# Fitting a nanobody to a bacterial cytidylyltransferase

The surface this nanobody covers on bacterial 2-C-methyl-D-erythritol 4-phosphate cytidylyltransferase includes an acidic stretch of helix and a hydrophobic patch assembled from helix, strand and loop.

Target sequence: MKITDKFWAIVPAAGTGSRMQADCPKQYLELNNKPVLIHTLERLGTCPGITGVGLGISADDARWPALEFEADWLPCVCDGGAERAETVSNILDEMADIIADRDWVLVHDAARPCVTHAEVISLMQQASRTDGGLLGRPLTDTIKFADDAGNVQRTVPREGLWRAQTPQMFRYAELRSALQKANEAGNSVTDEASAMEQAGIHPLMVEGRPENIKITLPGDIELAEIFMQKQEQQ

Starting nanobody: QVQLQESGGGLVQAGGSLRLSCAASGNTSSIKSMGWYRQAPGKEREFVAAIMRTGFAVYADSVKGRFTISRDNAKNTVYLQMNSLKPEDTAVYYCASKKGKYWGQGTQVTVSS

Numbering runs sequentially along each chain, without an antibody scheme, and residues belong to the nanobody unless marked as the target's. Initially, CDR1 meets target E94 and D97, CDR2 covers target W8, T51, P75 and I98, and CDR3 reaches the region around target A96 and D101.

All structures and binding outcomes here come from computation, not experiment. Each design is compared with its parent, the best design so far.

## 1. S33G, V58F and S97A

What happens with one substitution in each CDR?

Result: The combination is expected to hurt greatly. In the parent, S33 hydrogen-bonds to target D97, S97 grazes it, and V58 rests against target W8 and I98. The variant cannot be placed reliably, leaving the cause unresolved.

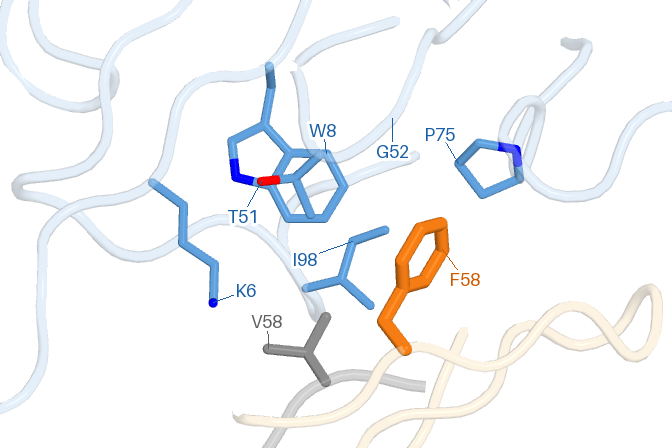
V58F near target W8 and I98, with the old side chain gray, the new one orange and target residues blue. Dashes in these pictures mark polar contacts in a single prediction; only those that persist from model to model count as bonds in the text.

## 2. S33A, S97G and K98P

Does trimming two serines and adding a CDR3 proline help?

Result: This design is predicted to be strongly deleterious. A33 and P98 touch target D97, but both positions lose their hydrogen bonds to it: alanine has no hydroxyl, and proline no backbone NH. Those losses may contribute, as may lost CDR2 contacts.

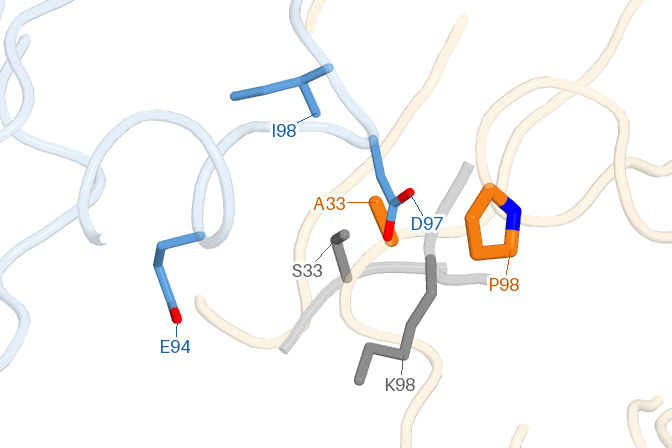
S33A and K98P beside target E94, D97 and I98.

## 3. S33N and T54V

How does an amide in CDR1 fare alongside a valine in CDR2?

Result: The pair is expected to hurt. N33 hydrogen-bonds to the backbone of target E94 instead of to target D97, while V54 cannot keep threonine's bond to the backbone of target P75. Neither can be blamed individually.

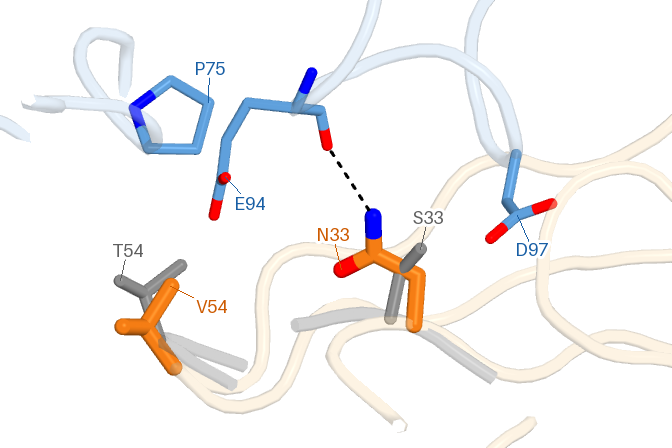
S33N and T54V with target P75, E94 and D97.

## 4. S33T, F56P and Y59M

What if two CDR2 aromatics are replaced while position 33 gains a methyl group?

Result: The prediction is strongly deleterious. The parent's F56 lies against target W8, T51, P75 and I98, a spread that proline probably cannot cover. S33 bonds to target D97 and Y59 brushes target K6, but no dependable complex shows what their replacements do.

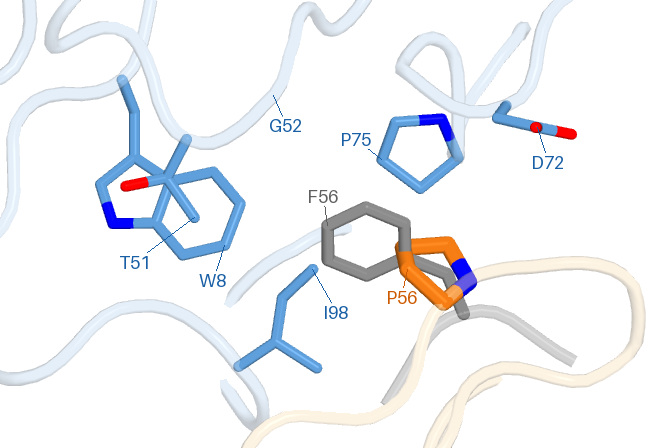
F56P, overlaid on the parent's pose, near target W8, P75 and I98.

## 5. K32S

Is a short polar side chain preferable to lysine in CDR1?

Result: K32S is predicted to be beneficial and is carried forward. Lysine only leaned against target E94, whereas serine hydrogen-bonds to both its side chain and its backbone. A short hydroxyl seems well placed here. M52 also gains contact with target C76.

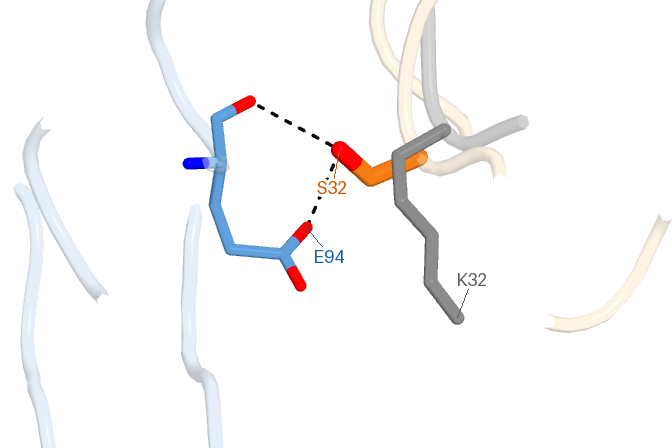
K32S next to target E94.

## 6. M34R, F56R and S97Y

Can the CDRs use two arginines and a tyrosine?

Result: Together they are expected to hurt badly. M34 and S97 only skimmed target D97, while F56 covered the hydrophobic patch. Putting charge on that patch is a plausible cause, though the variant has no reliable placement.

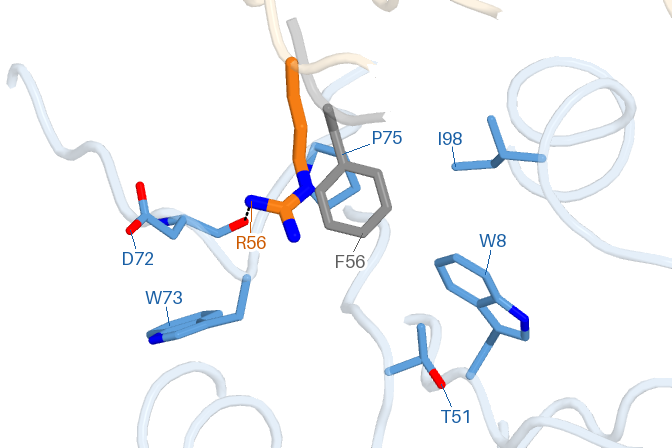
F56R near target W8, T51, P75 and I98.

## 7. S33P

What does proline alone do in CDR1?

Result: It is predicted to be highly deleterious. P33 touches target E94 and D97 but loses serine's hydrogen bond, and S32 loses its bond to the target E94 backbone. The rigid ring may distort the loop, and a new bond from Y37 to target D97 does not compensate.

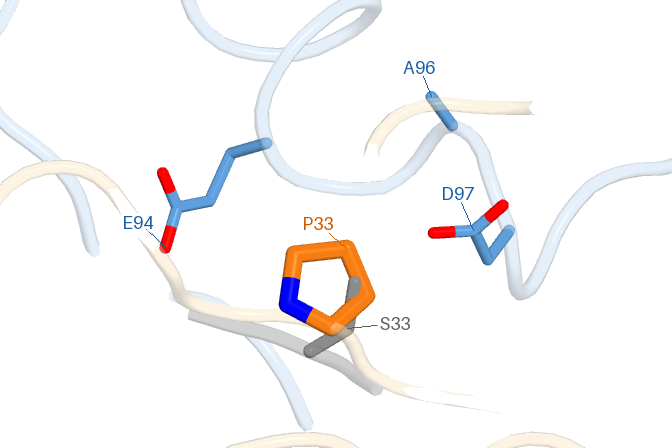
S33P beside target E94, A96 and D97.

## 8. T54S, S97F and K99D

How do a smaller CDR2 residue, a CDR3 aromatic and a charge reversal combine?

Result: The set is expected to hurt severely. S54 and F97 preserve the earlier contacts. D99 loses lysine's hydrogen bonds to the backbone of target A96 and I99, and replaces a salt bridge to target D101 with neighboring negative charges. That makes K99D the likeliest cause, though it is not isolated.

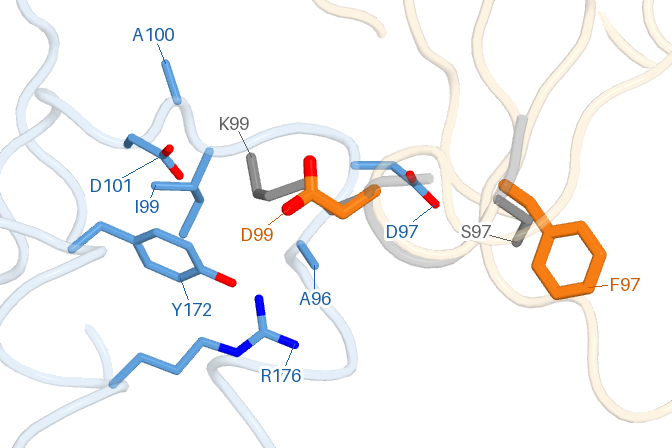
K99D and S97F near target A96, D97, I99 and D101.

## 9. S32T, T54V and G100D

What about two branched side chains plus an aspartate in CDR3?

Result: This trio is expected to help, and it defines the new parent. T32 keeps only the side-chain hydrogen bond to target E94, and V54 touches target P75 without bonding. G100 grazed target D97, while D100 has no stable partner. K99 leaves target A96 and forms a salt bridge with target E94. The gain cannot be assigned to one substitution.

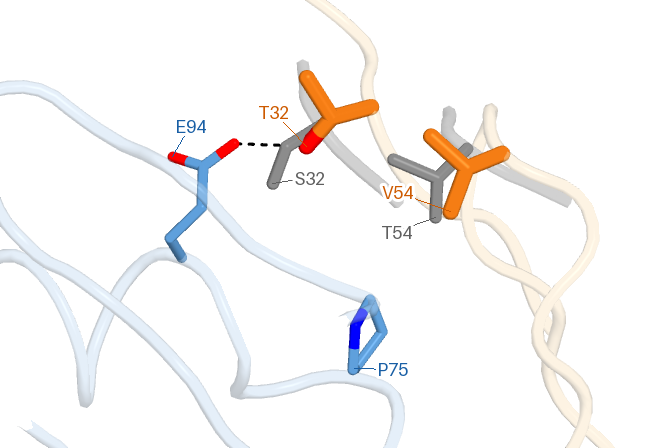
S32T and T54V with target E94 and P75.

## 10. F56N

Can asparagine stand in for phenylalanine in CDR2?

Result: F56N is predicted to be severely deleterious. No trustworthy bound arrangement remains. This lone substitution suggests that the ring's nonpolar contact with target W8, T51, P75 and I98 anchors the interface.

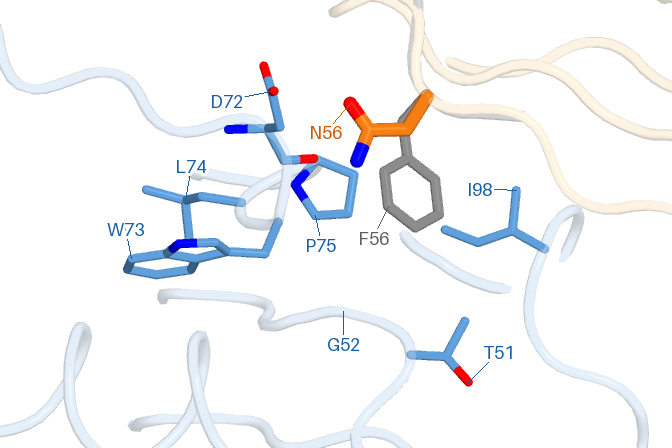
F56N, overlaid on the parent's pose, near target T51, P75 and I98.

## 11. Y59S

Does shrinking this CDR2 tyrosine matter?

Result: The change is predicted to be neutral, so the parent stays. Either side chain merely brushes target K6, suggesting a peripheral position.

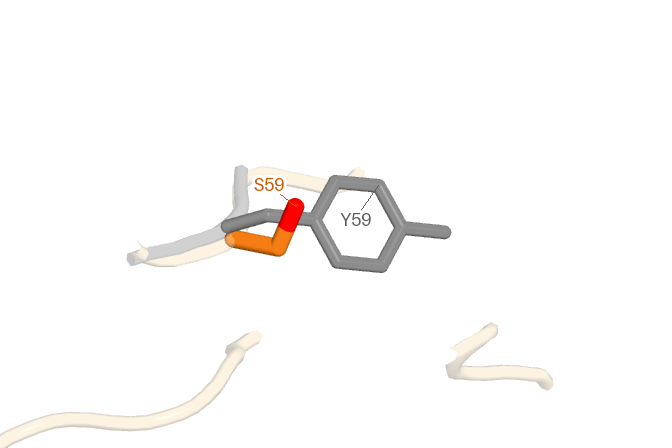
Y59S, with no target residue near enough to draw.

## 12. V54T

What follows from restoring threonine in CDR2?

Result: The reversion is expected to make little difference, and V54 stays. Threonine regains its hydrogen bond to the backbone of target P75, while positions 52 and 54 lose packing against that proline. The effects may cancel.

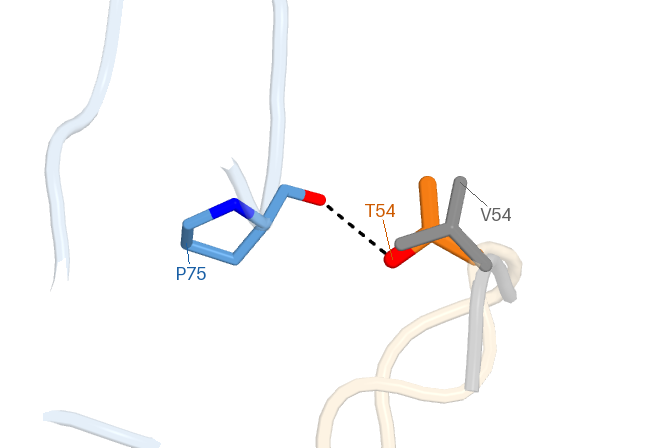
V54T beside target P75.

## 13. K99Y

How does tyrosine compare with lysine in CDR3?

Result: It is expected to hurt substantially. Y99 keeps contact with target D93 but loses the packing and salt bridge with target E94. Although K98 gains a bond to the target A96 backbone, this acidic region appears to favor a positive charge at position 99.

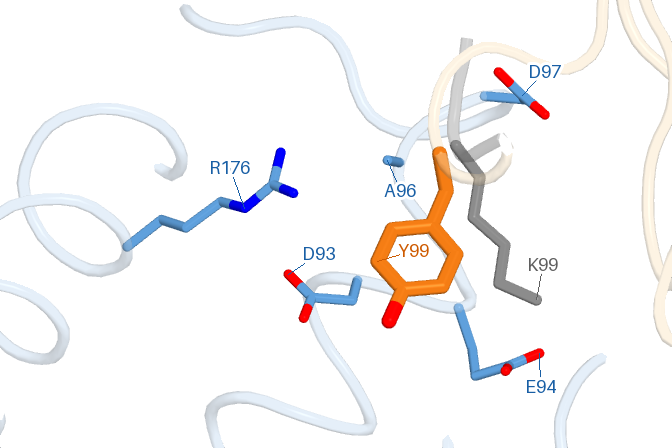
K99Y near target D93, E94, A96 and D97.

## 14. T32S and S33G

What if two adjacent CDR1 residues both get smaller?

Result: The pair is predicted to be beneficial, and both are kept. S32 again bonds to the side chain and backbone of target E94, while G33 gives up the bond to target D97. K99 trades its salt bridge with target E94 for hydrogen bonds to target A96, D97 and I99. Glycine may let the loops settle differently, but it is not tested alone.

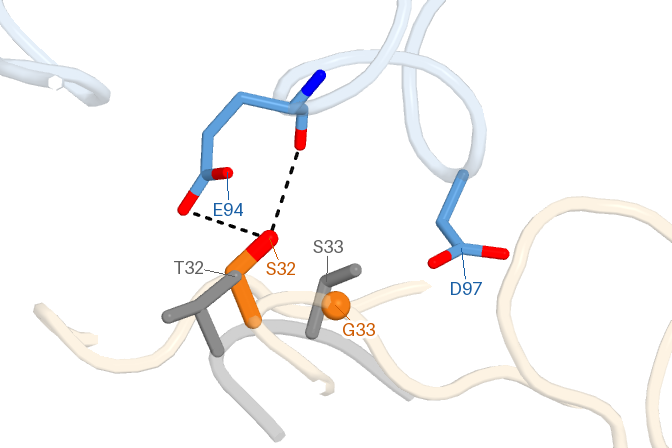
T32S and S33G beside target E94 and D97.

## 15. G33R and F56R

Do arginines in CDR1 and CDR2 suit this surface?

Result: They are expected to hurt greatly. The model finds no convincing placement. Arginine may crowd target D97, which glycine only grazed, and position 56 again loses the ring that covered the hydrophobic patch.

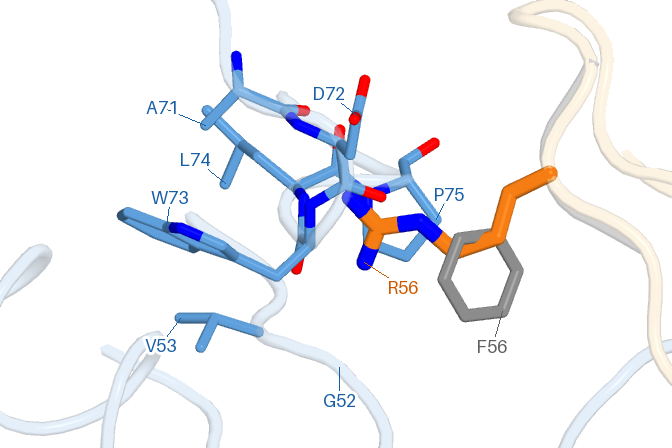
F56R, overlaid on the parent's pose, near target G52, D72 and P75.

## 16. S32K and F56W

How does a larger CDR2 aromatic fare with lysine back in CDR1?

Result: The combination is predicted to be strongly deleterious, and its bound geometry is uncertain. Lysine removes the hydroxyl that bonded to target E94, and tryptophan may be too bulky for phenylalanine's site. Their effects cannot be separated.

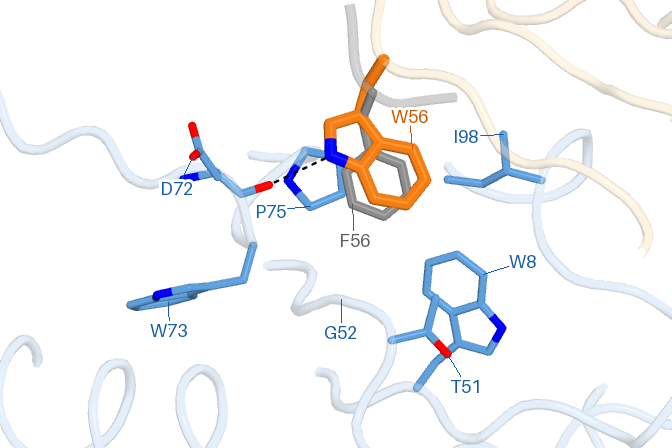
F56W near target W8, T51, P75 and I98.

## What this target wants from a binder

The best is design 14, which is predicted to bind far better than the start and differs from it by K32S, S33G, T54V and G100D.

Final nanobody: QVQLQESGGGLVQAGGSLRLSCAASGNTSSISGMGWYRQAPGKEREFVAAIMRVGFAVYADSVKGRFTISRDNAKNTVYLQMNSLKPEDTAVYYCASKKDKYWGQGTQVTVSS

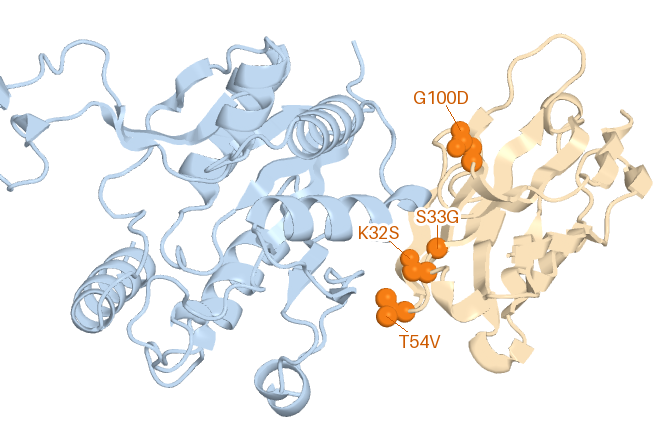
The final complex, with the target pale blue, the nanobody pale orange and side chains changed from the start as orange spheres.

The predictions favor phenylalanine at position 56 against target W8, T51, P75 and I98, supported by hydrophobic M52 and V58. Along the acidic helix, they favor a small hydroxyl at 32 for target E94, paired with glycine at 33, and a backbone NH at 98 for target D97. Lysine at 99 suits the target's backbone carbonyls and nearby carboxylates, including target D101. Position 54 accepts valine or threonine, and 59 accepts tyrosine or serine.

The same predictions argue against replacing F56, removing the positive charge at 99 or putting proline at 33. Proline at 98 is also suspect, though it appears only alongside other substitutions.